Editing a minibinder against Enterococcus peroxiredoxin

The target is peroxiredoxin from Enterococcus: MEKLTINVKETSHTLPIENGSWILKREEGYSPVQMLVAAVASCGGYVYASVLQNSNIPHEIEKIEVNYLRDEKRKTNPVSAIDLVIHAKIDTAFHEKAERCVKLISPNCPVIQSIDPQIVVTESVLFI

The starting binder is: SSMSVEEKLEELERLADENPGNRRVYMYFTIAVEAAEGEDEDDARAEAQEQLDKAREEVEEAQ

Folding the sequences together gives this model.
Amino acid sequence: MEKLTINVKETSHTLPIENGSWILKREEGYSPVQMLVAAVASCGGYVYASVLQNSNIPHEIEKIEVNYLRDEKRKTNPVSAIDLVIHAKIDTAFHEKAERCVKLISPNCPVIQSIDPQIVVTESVLFI
Amino acid sequence: SSMSVEEKLEELERLADENPGNRRVYMYFTIAVEAAEGEDEDDARAEAQEQLDKAREEVEEAQ
Repeated sequence: MEKLTINVKETSHTLPIENGSWILKREEGYSPVQMLVAAVASCGGYVYASVLQNSNIPHEIEKIEVNYLRDEKRKTNPVSAIDLVIHAKIDTAFHEKAERCVKLISPNCPVIQSIDPQIVVTESVLFI
Repeated sequence: SSMSVEEKLEELERLADENPGNRRVYMYFTIAVEAAEGEDEDDARAEAQEQLDKAREEVEEAQ
């Protein structure tokens, strides 16, 4: 069993890291909902890079842009959709194969596999 | 020496099923499946063989 500790302060929660802490509060850091979305985006990016590496596609992932929606019709406004756009430098010769590899992200991503399957997760690559 | 693409995919799936939690073996299977759908037969067979070789090595090293 692995352990993670959240410290509770008067007005915020924090996740300790080696040289400081992440503030789990909107505007001072990132809210818990934002952290969920960020975890999906980062896991998706790591998985995509691993898929490309194991498919022998030279690549450099520059950034991941992520957008999300919340369901306004449910009382708790849960996340309903997450969209990832991965910005990657990949030789034109590999663009078709790299685009096909995008669909391998979700089945290989433990974070995406851990969230409610009703959440619509979409992924795409943007070649730069 | 001349397994079909389908036979290679079946072996990859068996290795993934027999090694639950080994995400590398599962990923190799998914890459080979993608190649079988998106490449011509010769390229798909070569990709499936490469992934199968990696999966076998991964399983062997875990023993």

Every structure and every gain or loss in binding described here is a computational prediction, unconfirmed by measurement.

Step 1. What follows from editing the starting binder with R23->Y and I31->F in helix 2 and E50->D in helix 3?

Result: The variant ranks far lower. Originally R23 rests against the target's P110, I31 against its V51 and N54, and E50 hydrogen-bonds to its N56. The variant cannot be placed reliably, so crowding by the new rings is only a possibility. The start remains the running best.

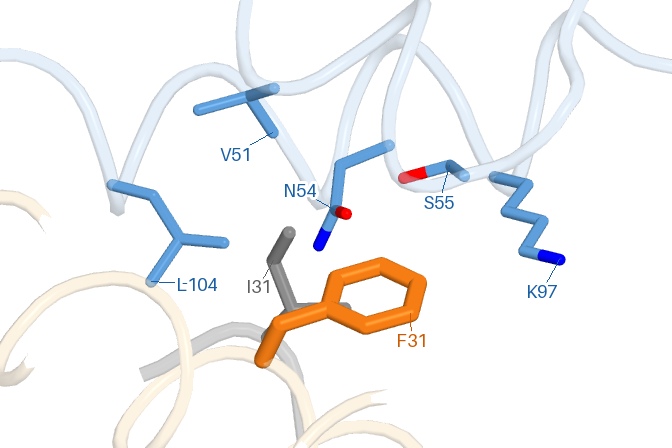
I31->F near target V51, N54 and L104, with old side chains gray, new ones orange and target residues blue. Throughout, dashed lines are the polar contacts of just the one model drawn; a bond that most other predictions lack is treated as absent in the text.

Step 2. How do T30->Y and E34->Q, both in helix 2, fare?

Result: They underperform badly in silico and are dropped. T30 hydrogen-bonds to target N108, while E34 lies against target L104 and forms a salt bridge with R100. Tyrosine needs more room and glutamine has no charge, but the new binding geometry is too uncertain to separate these effects.

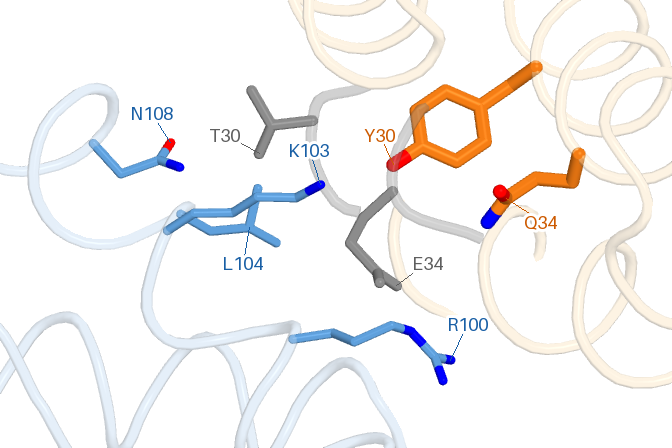
T30->Y and E34->Q near target R100, L104 and N108, overlaid on the earlier pose.

Step 3. What about E39->G in the loop after helix 2, with E50->K and Q51->R in helix 3?

Result: The set is predicted to diminish binding sharply and is discarded. E39 pairs with target R100, E50 bonds to target N56, and Q51 to the backbone of target N54. No dependable arrangement emerges. Trading two acids for two bases may suit this lysine- and arginine-bearing surface poorly.

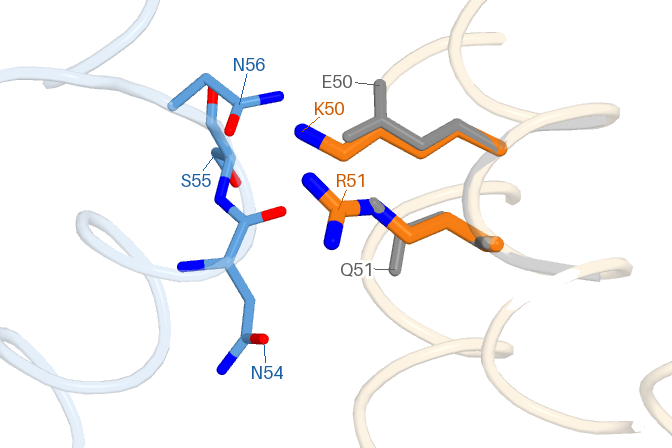
E50->K and Q51->R near target N54, S55 and N56, overlaid on the earlier pose.

Step 4. Suppose the loop takes E39->D, and helix 3 takes E50->H and K54->G?

Result: This comes out far behind in the prediction and is not kept. The shorter D39 loses the salt bridge to target R100, and H50 only grazes target N54 and N56. The binder's K54 hydrogen-bonded to both the side chain and backbone of target N54, whereas glycine makes no lasting contact. Any of these losses could matter.

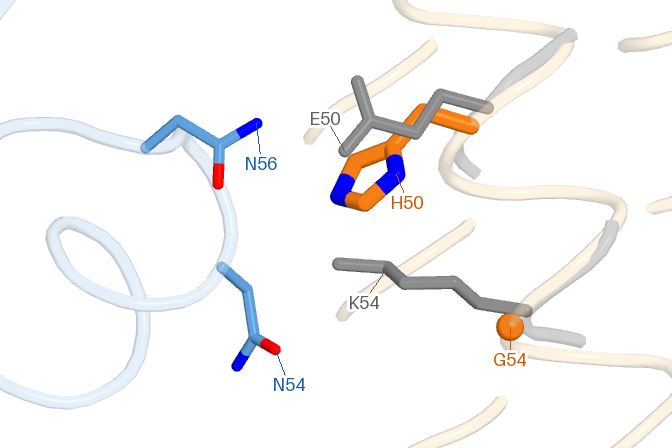
E50->H and K54->G beside target N54 and N56.

Step 5. What do T30->K and E37->D do in helix 2?

Result: The pair ranks much lower and is set aside, its placement unresolved. Long, positive lysine replaces the compact partner of target N108. E37 forms a salt bridge with target K103, which aspartate might be too short to reach.

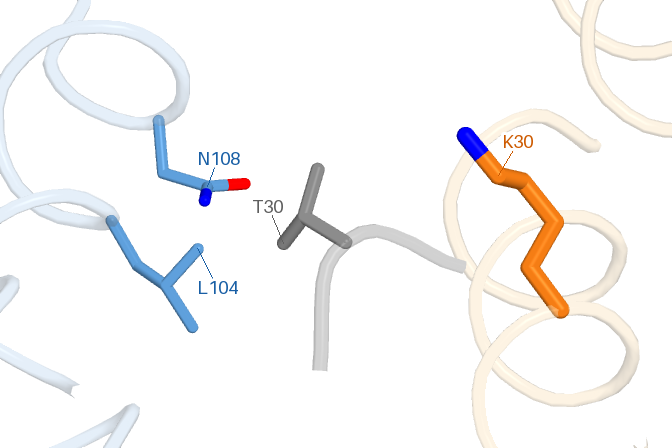
T30->K near target L104 and N108, overlaid on the earlier pose.

Step 6. How does helix 2 respond to Y28->H and E34->R?

Result: The variant underperforms heavily in silico and is dropped. Y28 lies against target N54, and histidine offers a smaller ring. Arginine at 34 would face target R100 with a like charge, so repulsion is plausible, though there is no trustworthy complex to show it.

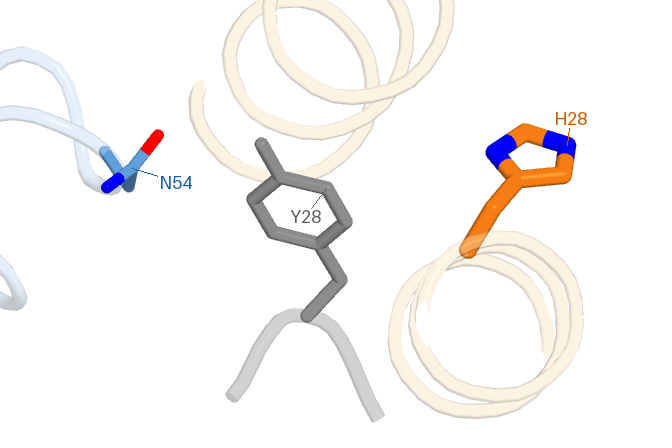
Y28->H beside target N54, overlaid on the earlier pose.

Step 7. Where do R23->Q, R24->E and Y28->F, all in helix 2, leave the design?

Result: It falls far behind in the prediction, and the start stands. R23 contacts target P110, R24 has no steady partner, and phenylalanine preserves the ring that meets target N54. With the variant's position uncertain, the contacts do not explain the drop.

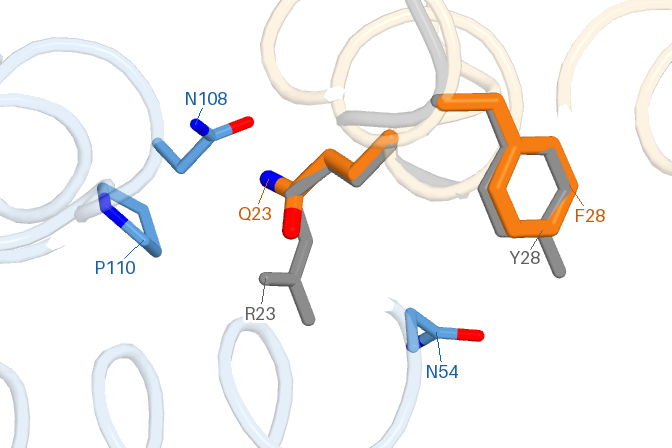
R23->Q and Y28->F near target N54, N108 and P110, overlaid on the earlier pose.

Step 8. What is the effect of M27->W and E37->S in helix 2?

Result: They are predicted to diminish binding greatly and are rejected. Flexible M27 nestles among target S50, V51 and N108, where rigid tryptophan may not fit. Serine cannot replace the salt bridge to target K103. Both explanations are inferences, since no convincing complex is found.

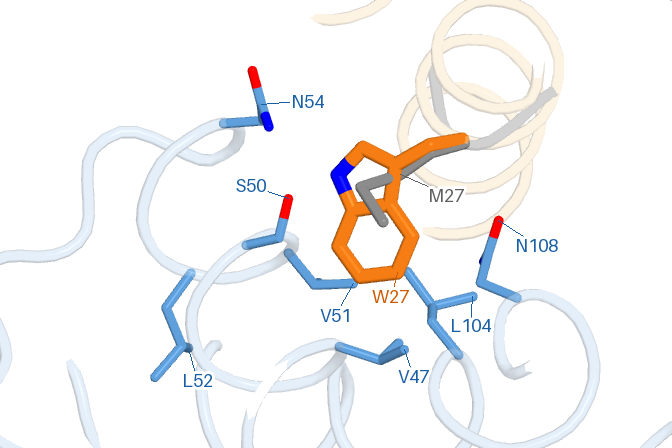
M27->W among target V47, S50, V51 and N108, overlaid on the earlier pose.

Step 9. And if helix 2 carries Y28->T and T30->H?

Result: The design ranks far lower, lacks a reliable placement and is not kept. A ring is removed beside target N54, and another is added where threonine bonded to target N108. Like tyrosine and lysine, histidine may be too large for position 30.

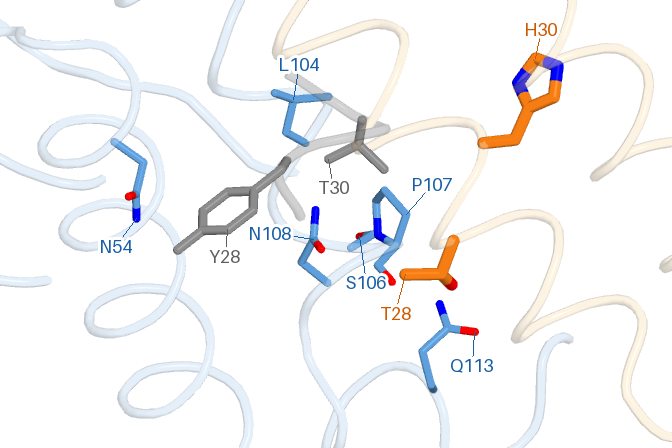
Y28->T and T30->H near target N54, L104 and N108, overlaid on the earlier pose.

Step 10. How do Y26->F and G38->R in helix 2 combine with E50->H in helix 3?

Result: They underperform severely in silico and are discarded. Y26 sits against target P107 and N108, and phenylalanine retains its ring. G38 skims target R100, where arginine would add bulk and like charge, and E50's bond to target N56 is at risk. The uncertain complex singles out no edit.

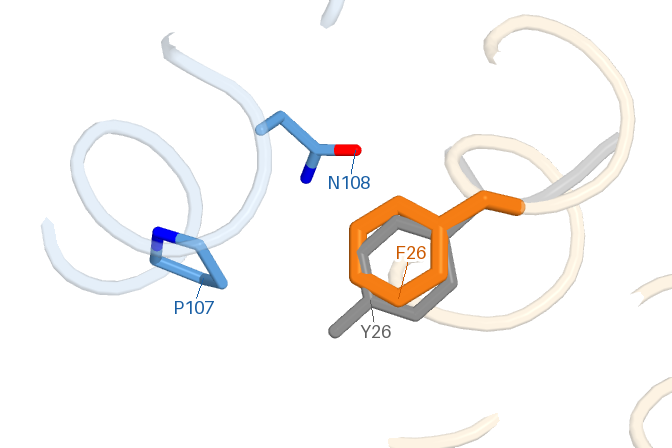
Y26->F beside target P107 and N108, overlaid on the earlier pose.

Step 11. What happens with R23->Y, M27->I and I31->S along helix 2?

Result: A steep fall in binding is predicted, and the edits are dropped. Besides changing the partner of target P110, they alter both residues covering target V51. Branched isoleucine and small, polar serine may cover it less well, although the new contacts cannot be read with confidence.

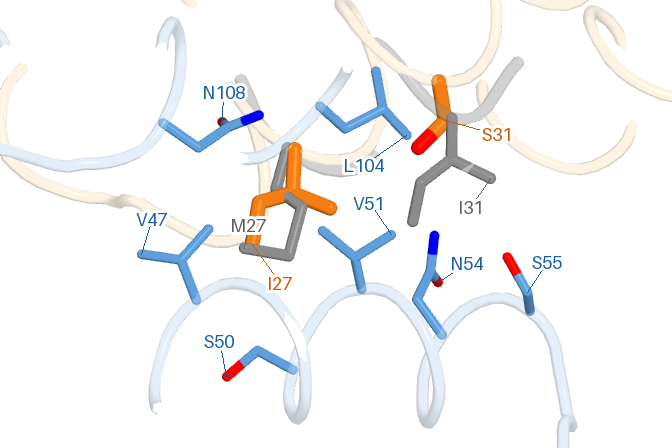
M27->I and I31->S near target S50, V51, N54 and N108.

Step 12. What of Y26->A and M27->A in helix 2, with K54->P in helix 3?

Result: The variant comes out well behind in the prediction and is rejected, with no settled position on the target. The alanines strip away side chains that met target S50, V51, P107 and N108. Proline cannot supply lysine's hydrogen bonds to target N54 and may distort the helix.

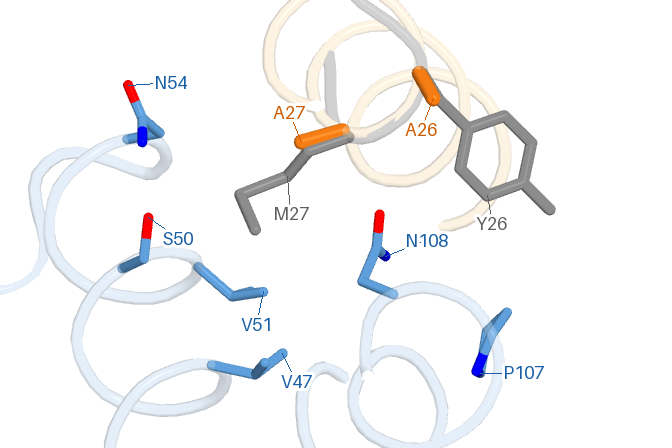
Y26->A and M27->A near target S50, V51, P107 and N108, overlaid on the earlier pose.

Step 13. How do E37->Y in helix 2, E39->A in the loop and E47->Q in helix 3 compare with the running best?

Result: They rank lower and are not kept. The respective salt bridges to target K103, R100 and K97 disappear. Y37 and Q47 only brush the target, and A39 has no steady contact. The binder's D43 now pairs with K97 and its M27 backbone bonds to target N108, apparently without making up the loss.

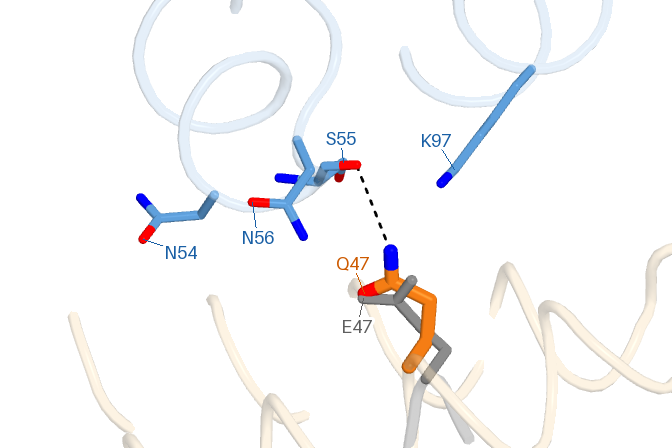
E47->Q near target N54, S55, N56 and K97.

Step 14. What do Y26->F in helix 2 and E47->Y in helix 3 bring?

Result: The pair outperforms the start in silico and becomes the running best. F26 still lies against target P107 and N108, so the hydroxyl seems dispensable. Y47 gives up the salt bridge to target K97 but rests on K97 and S55, hydrogen-bonding to the S55 backbone. The binder's E34 and E39 now pair with K97, and its M27 backbone bonds to N108. Added packing with the charge still partnered may explain the gain, though neither edit is tested alone.

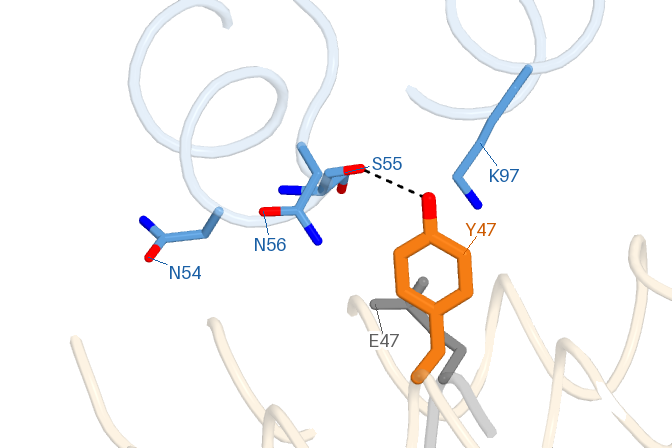
E47->Y near target S55, N56 and K97.

Step 15. On this new background, how do R23->Q, T30->D and I31->V in helix 2 fare?

Result: They come out far behind in the prediction and are dropped. D30 keeps the hydrogen bond to target N108 and adds contact with L104. However, Q23 scarcely reaches target P110, V31 keeps target N54 but loses V51, and the binder's K54 loses its bond to the N54 backbone. Thinner packing may be responsible, or the cost of placing a charge beside leucine.

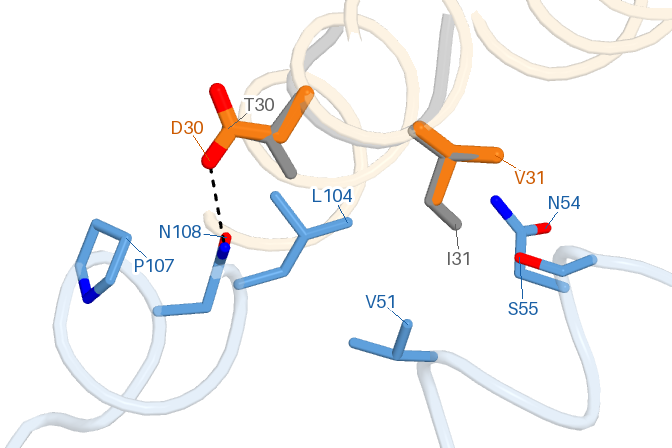
T30->D and I31->V near target V51, N54, L104 and N108.

Step 16. What follows from E13->K in helix 1, A35->S in helix 2 and Y47->M in helix 3?

Result: The set is predicted to boost binding over the running best and is carried forward. Neither K13 nor S35 contacts the target steadily, though A35 grazed its K97. M47 still rests on target S55 but loses tyrosine's hydrogen bond and K97 contact. The binder's E39 gains packing against K97, while E34 loses its salt bridge there. These contacts do not clearly explain the improvement.

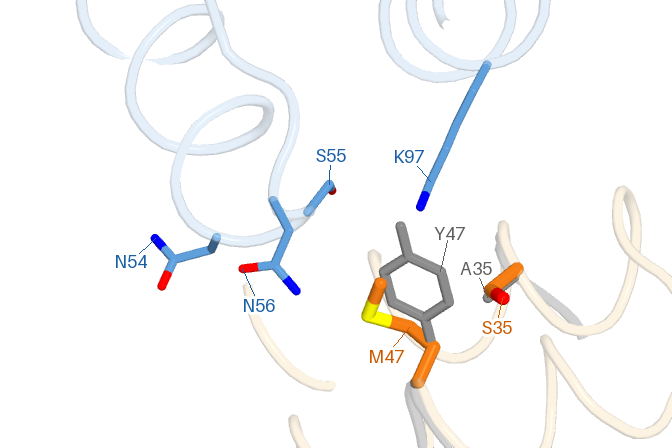
Y47->M and A35->S near target N54, S55 and K97.

The best design overall carries E13->K, Y26->F, A35->S and E47->M. It ranks higher than the start and has a confidently predicted interface: SSMSVEEKLEELKRLADENPGNRRVFMYFTIAVESAEGEDEDDARAMAQEQLDKAREEVEEAQ

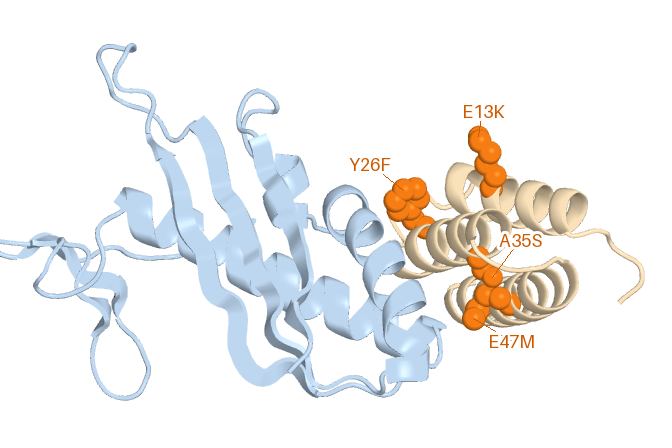
The whole final complex, with the target pale blue, the binder pale orange and side chains that differ from the start as orange spheres.

What does this target want? Edits always came in groups, so preferences at single positions are inferences. In binder helix 2, the predictions favor an aromatic ring at 26 against target P107 and N108, flexible M27 and hydrophobic I31 over target V51, and small, polar T30 bonding to N108. R23 and Y28 add packing on target P110 and N54.

They also favor glutamates at binder positions 34, 37 and 39 facing target R100, K103 and K97, with glycine at 38, whose backbone bonds to R100. In helix 3, E50, Q51 and K54 supply hydrogen bonds to target N54 and N56, while position 47 accepts a sizeable uncharged side chain, methionine or tyrosine, against target S55.

The predictions disfavor combinations that enlarge position 30, reshape 27 or 31, shorten, neutralize or reverse the glutamates at 34, 37 and 39, or remove the hydrogen bonds of helix 3 to target N54 and N56.